Substitutions in a nanobody against an LprI-like protein

The nanobody covered a mostly helical surface of its target, a lysozyme inhibitor LprI-like N-terminal domain-containing protein from Sphingomonadales. This surface combined methionine, leucine and aromatic side chains with several acidic residues and a short loop.

Target sequence: MIAVLLLLLAQPDANAAAATEALDDCADPQAQQEMNRCAYLDFQSADAALNEEWATTVAAMKAADAEIDREYDQQPGHYETLLEGQRAWLKYRDAQCLMESFEARGGSMQPMLENFCMTYLTELRIQQLRLMTAGPER

Starting nanobody: QLQLVESGGGLVQAGGSMRLSCAASGSTEVPLMGWHRQAPGKQRELVAAIRRGNAAIDDSVKGRFTISRDNTKNTVYLQMNSLKVEDTAVYYCARSEGGLPSDFGYWGQGTQVTVSS

This is the structural model for those sequences.
Amino acid sequence: MIAVLLLLLAQPDANAAAATEALDDCADPQAQQEMNRCAYLDFQSADAALNEEWATTVAAMKAADAEIDREYDQQPGHYETLLEGQRAWLKYRDAQCLMESFEARGGSMQPMLENFCMTYLTELRIQQLRLMTAGPER
Amino acid sequence: QLQLVESGGGLVQAGGSMRLSCAASGSTEVPLMGWHRQAPGKQRELVAAIRRGNAAIDDSVKGRFTISRDNTKNTVYLQMNSLKVEDTAVYYCARSEGGLPSDFGYWGQGTQVTVSS
């Protein structure tokens, strides 16, 4: 099993629990402990949306691969290439957002900054995946 | 285009309170907003940030400063309580286009906060 695929498949249960807790805990913006938790739950929500979009994008790329005439086209398939890019992107997201958190290295603000970055980059990736399936003919 | 206008600074006695406001003009969607400060001879430092409803506060002011947002007025606030002489600085409102703490690209003029003993 490819590591990127395992990571994405392993997230559904955690994402469901996170969505439930977000409804209960994040209605009160005054509690700092709740705000720390809410930033993480916001990321988990974005990550769940990414997994949904990933499934749609993968299906579209596999459908495109079925139309490749392999007698005349030996380039990598759409799905294989998308998956390689997604693996690289996951590594990038984690490293970049750790670096972004170093603005508050060692302080209680550090996990907040990391989660702000994680949420933003994840939402941006969702948009990128949507664009791959929203174009004209594939 | 996007402008950020700070207000609310001035002179206050140690132990006092002050509220800074940052009004944004133009259309923005859930940006990362921050308050930075720069004391004389010091580097500018992030003291508070907010993205959507999620606030982050630097340890040096935690428990004394609160950041909040009023989306109906497109305004971000910094409530400063129990002010200390060490809080004397020019305070800047800033905006990152997305969520990157290292990429605050839009800044206000700054407002002076002076805390006297």

Residues are numbered sequentially along each chain, not by an antibody scheme. Initially, binder Leu32, Leu46 and Ala56 lay against a hydrophobic patch formed by target Met109, Met112, Leu113 and Phe116. In CDR2, Arg51 and Arg52 formed salt bridges with target Glu123, while Leu100 of CDR3 rested on target Glu100, Cys117 and Tyr120. All structures and outcomes were computed by a predictive model, not measured.

Variant 1. N54Q scored level with the starting design, which was retained. In CDR2, Asn54 had touched target Ala39 and Phe116, whereas the longer Gln54 touched Cys38 and Phe116. Lengthening the neutral amide apparently just traded one neighbor for another.

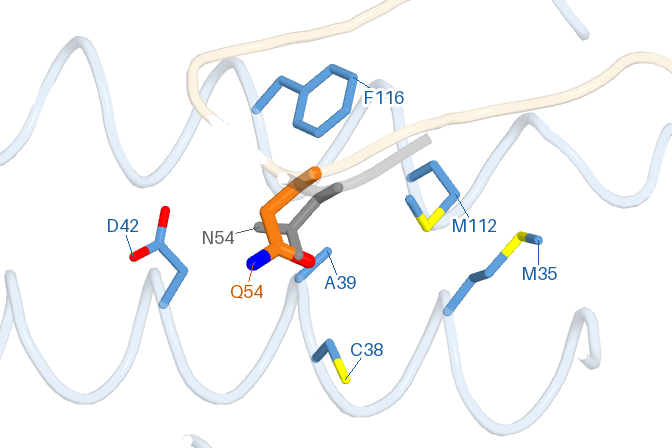
N54Q near target Cys38, Ala39 and Phe116, with the old side chain in gray, the new one in orange and target residues in blue. Each close-up shows one of several predicted models, with close polar atoms joined by dashes; the text follows the consensus of the predictions, so the two can differ.

Variant 2. A56M/G99W was strongly disfavored by the calculation. Binder Ala56 had nestled against target Met109, Met112 and Phe116, and Gly99 in CDR3 had grazed target Phe116, Cys117 and Tyr120. The variant could not be placed reliably. Either larger side chain may have crowded the interface, but their effects could not be separated.

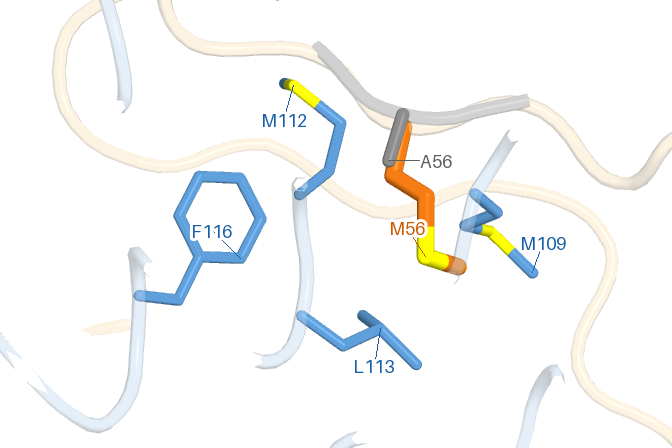
A56M laid onto the earlier design's pose, beside target Met109, Met112, Leu113 and Phe116.

Variant 3. D58I made no appreciable difference in silico and was dropped. Asp58 in CDR2 had leaned on target Met109, which Ile58 only brushed. A hydrophobic side chain might seem a natural partner for methionine, but it packed no closer here.

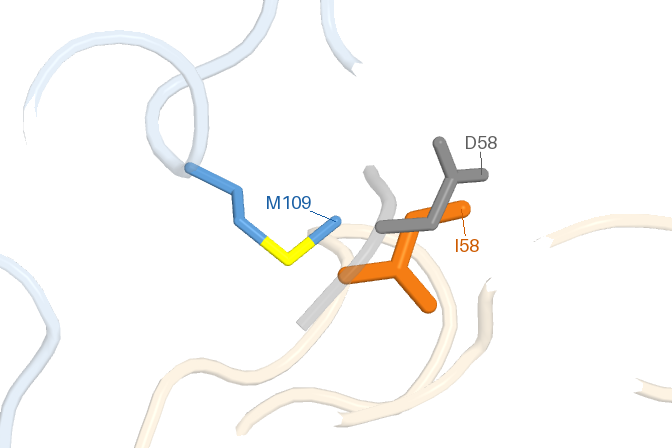
D58I beside target Met109.

Variant 4. N54R outperformed the start in silico and became the best design so far. Binder Arg54 kept the contact with target Phe116, exchanged Ala39 for Cys38 and Asp42, formed a salt bridge with Asp42 and hydrogen-bonded to the backbone of Cys26. Elsewhere, binder Lys62 gained a hydrogen bond to target Gln32. Since glutamine had brought no benefit, arginine's positive charge and greater reach were the likely advantages.

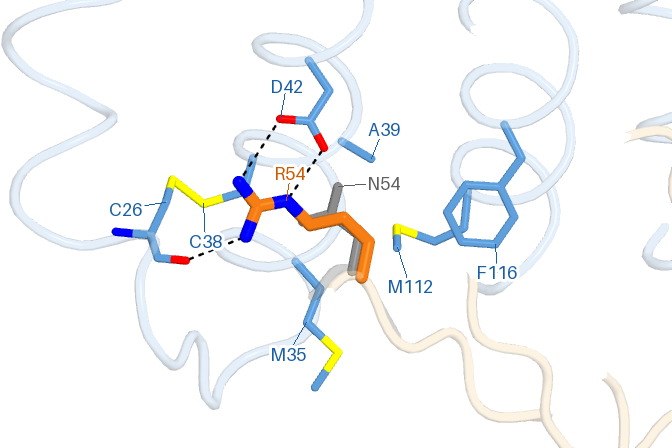
N54R among target Cys26, Cys38, Asp42 and Phe116.

Variant 5. G99A scored far below the best design so far. Binder Gly99 had only skimmed target Tyr120, yet adding one methyl group left the complex without a dependable predicted arrangement. Glycine permits backbone angles that other residues resist, so CDR3 may have needed it for its shape, or there may have been little room.

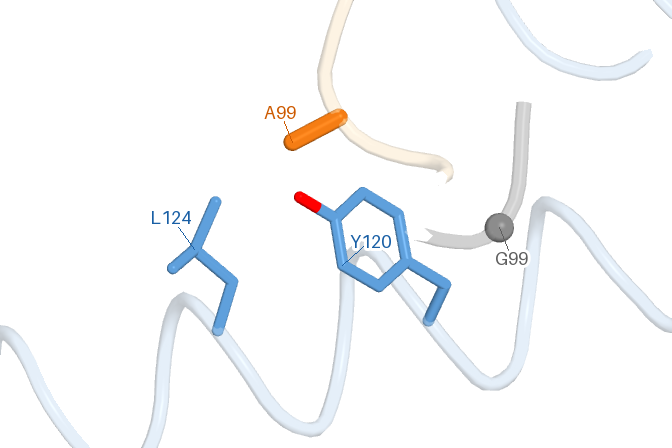
G99A superimposed on the earlier design's pose, near target Tyr120 and Leu124.

Variant 6. G98L/G99S was expected to hurt considerably. Both new CDR3 residues touched target Tyr120 only lightly, as the glycines had, but binder Leu100 lost its contact with target Cys117. This suggested that replacing the glycines disturbed the neighboring part of the loop, although neither substitution could be blamed alone.

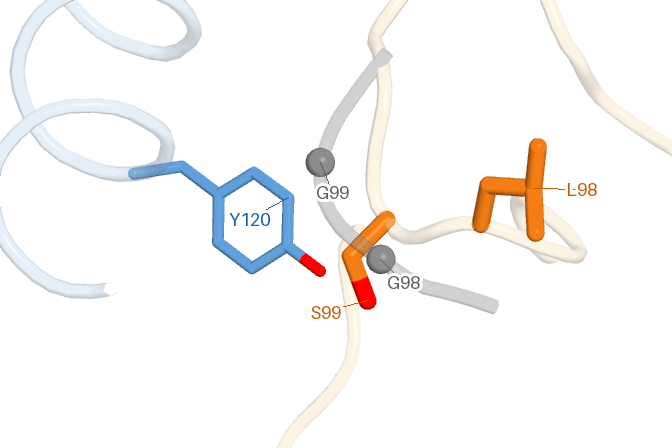
G98L/G99S near target Tyr120, with the old binder laid onto the new pose.

Variant 7. R54Y/A56Y underperformed by a wide margin in silico. Tyrosine could not reproduce the salt bridge from binder Arg54 to target Asp42, and a ring at position 56 may have been too large for alanine's place against target Met109, Met112 and Phe116. The modelled placement was too uncertain to show which mattered more.

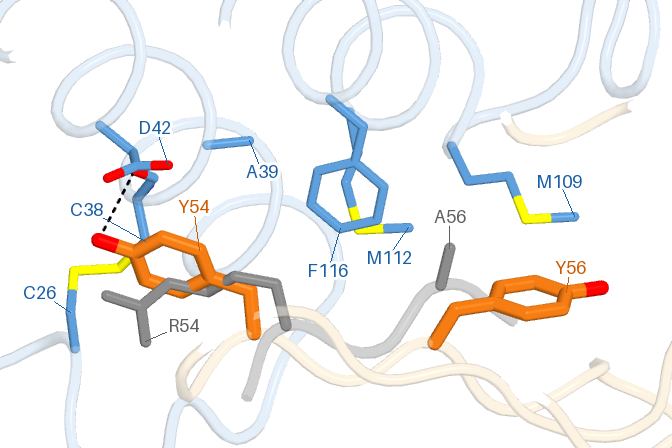
R54Y/A56Y with target Cys26, Asp42, Met109, Met112 and Phe116.

Variant 8. P101M was neither favored nor disfavored, and proline stayed. In CDR3, Pro101 had sat against target Glu100 and Leu113. Met101 kept the Leu113 contact, reached target Glu103 and hydrogen-bonded to Glu100 through its own backbone. The two arrangements seemed to serve about equally well.

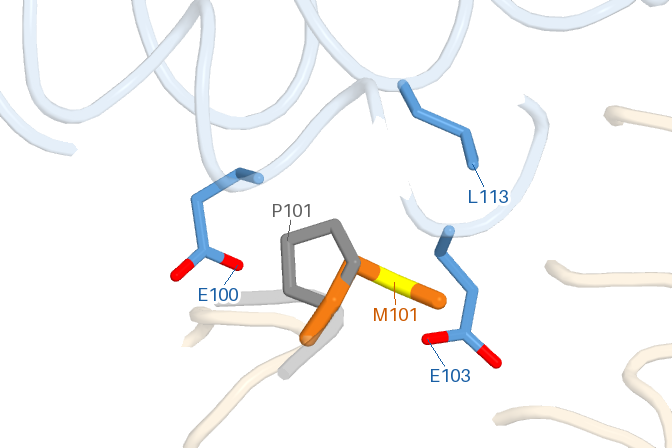
P101M beside target Glu100, Glu103 and Leu113.

Variant 9. I57M roughly tied with the best design so far and was not kept. Ile57 in CDR2 had made marginal contact with target Gln32 and Met109, while the backbone of Met57 hydrogen-bonded to Gln32. However, binder Lys62 lost its hydrogen bond to that glutamine, and binder Ala56 lost its packing against target Phe116. The gain and losses may have cancelled.

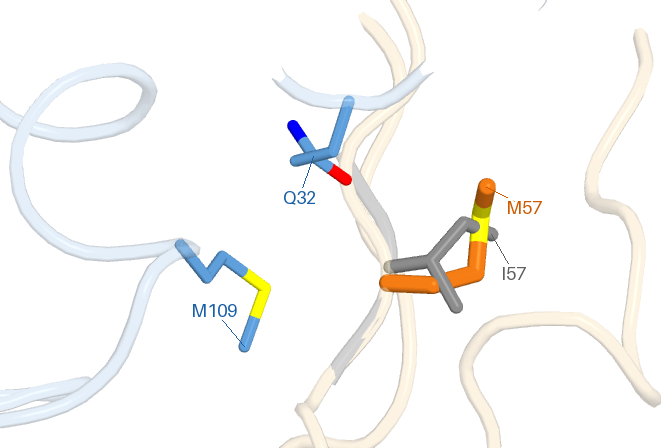
I57M near target Gln32 and Met109.

Variant 10. With P101H, the design scored far below the best design so far. No trustworthy placement emerged to show what became of proline's contacts with target Glu100 and Leu113. Because methionine had been tolerated, proline itself was not essential. Histidine's polar ring perhaps fitted this spot less well than either nonpolar side chain.

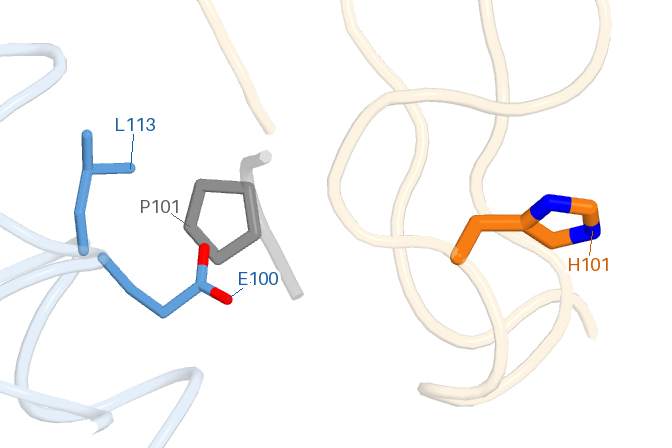
P101H laid onto the earlier design's pose, beside target Glu100 and Leu113.

Variant 11. V30G/I57Y was favored by the calculation, and both substitutions joined N54R in the best design so far. Where binder Ile57 had grazed target Gln32 and Met109, Tyr57 settled against Met35, although binder Lys62 stopped packing against Gln32. Position 30 in CDR1 had no persistent target contact before or after. Aromatic rings often pair well with methionine, making Tyr57 a plausible contributor, but it was never tested alone.

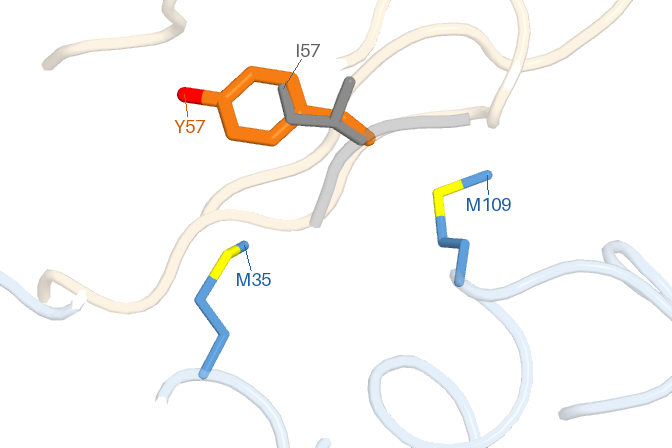
I57Y beside target Met35 and Met109.

Variant 12. L100V/D103G was heavily disfavored, and the variant could not be positioned with confidence. Binder Leu100 had spanned target Glu100, Cys117 and Tyr120, whereas binder Asp103 had no lasting contact. The shorter valine may have failed to fill that space, or the added glycine may have loosened CDR3.

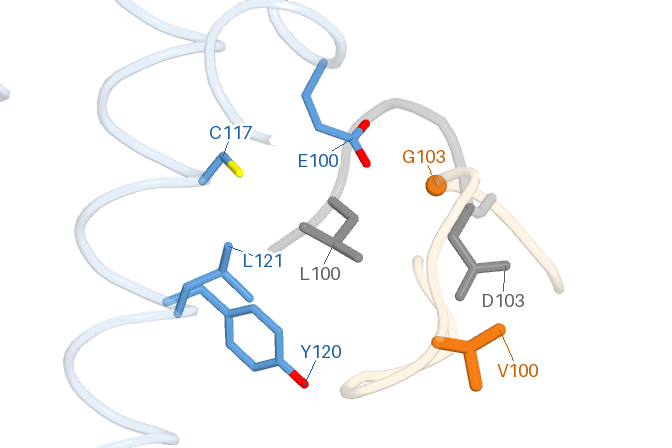
L100V/D103G superimposed on the earlier design's pose, near target Glu100, Cys117, Tyr120 and Leu121.

Variant 13. G98M greatly underperformed the best design so far in silico. Binder Gly98 had merely brushed target Tyr120, while Met98 packed against it and added a backbone hydrogen bond. Binder Ser102 also reached target Glu103. Yet binder Leu100 lost target Cys117, just as with G98L/G99S. The added contacts may have come at the cost of a better loop shape.

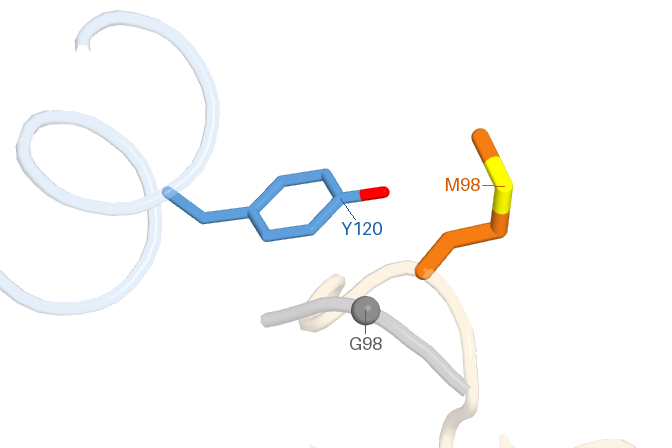
G98M beside target Tyr120.

Variant 14. P31Y/G105A was expected to help, and both substitutions were carried into the best design so far. Neither position 31 in CDR1 nor position 105 in CDR3 consistently touched the target, before or after. The contacts did not explain the gain, and neither substitution could be credited separately.

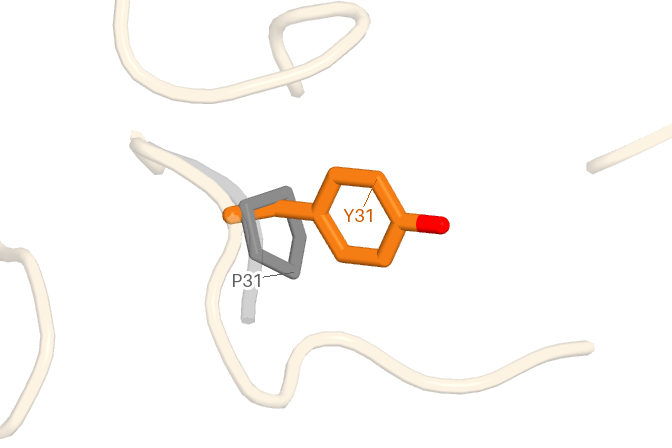
P31Y, with no target residue close enough to be drawn.

Variant 15. R54E/E97L scored far below the best design so far. Binder Glu54 still lay against target Cys38 and Phe116, but lacked arginine's salt bridge to Asp42 and hydrogen bond to the Cys26 backbone. In CDR3, Leu97 skimmed target Tyr120 as Glu97 had. Placing a negative charge near Asp42 was a likely cause, though E97L may have contributed.

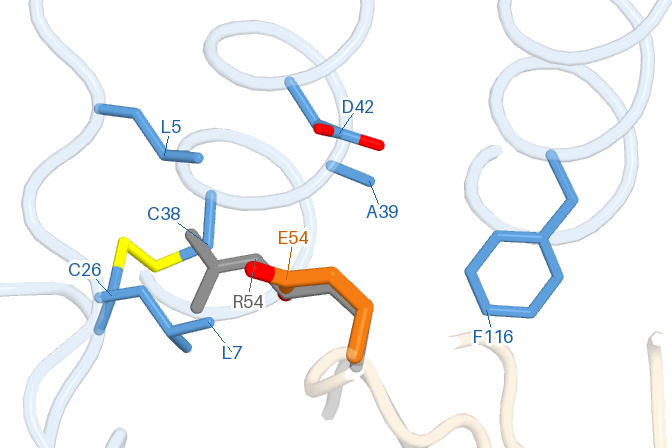
R54E among target Cys26, Cys38, Asp42 and Phe116.

The best design overall was variant 14, which carried V30G/P31Y/N54R/I57Y/G105A. It scored far above the start, and its interface was predicted with confidence.

Final nanobody: QLQLVESGGGLVQAGGSMRLSCAASGSTEGYLMGWHRQAPGKQRELVAAIRRGRAAYDDSVKGRFTISRDNTKNTVYLQMNSLKVEDTAVYYCARSEGGLPSDFAYWGQGTQVTVSS

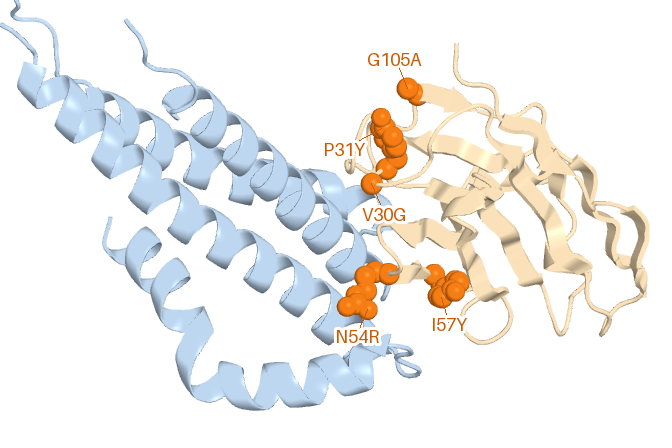
The whole final complex, with the target in pale blue, the binder in pale orange and side chains that differ from the start as orange spheres.

Taken together, the predictions favored a binder that covered the hydrophobic patch and met the nearby acids with positive charge. Binder Leu32, Leu46 and Ala56 supplied the cover, Arg51 and Arg52 paired with target Glu123, and Arg54 reached target Asp42. Framework Asp59 and Lys62 hydrogen-bonded to target Ser108, and binder Ser102 to target Glu100. Of these positions, only 54 and 56 were varied, and the clearest preference was for a long, positive side chain at 54.

The favored binder also had tyrosine at 57 against target Met35, leucine at 100 against target Cys117, Tyr120 and Leu121, and proline at 101, where methionine was tolerated. The calculations argued directly against replacing Gly98 or Gly99 and against histidine at 101. Less certainly, because the evidence came from paired substitutions, they argued against bulk at 56, a shorter side chain at 100, and an acidic or aromatic residue at 54.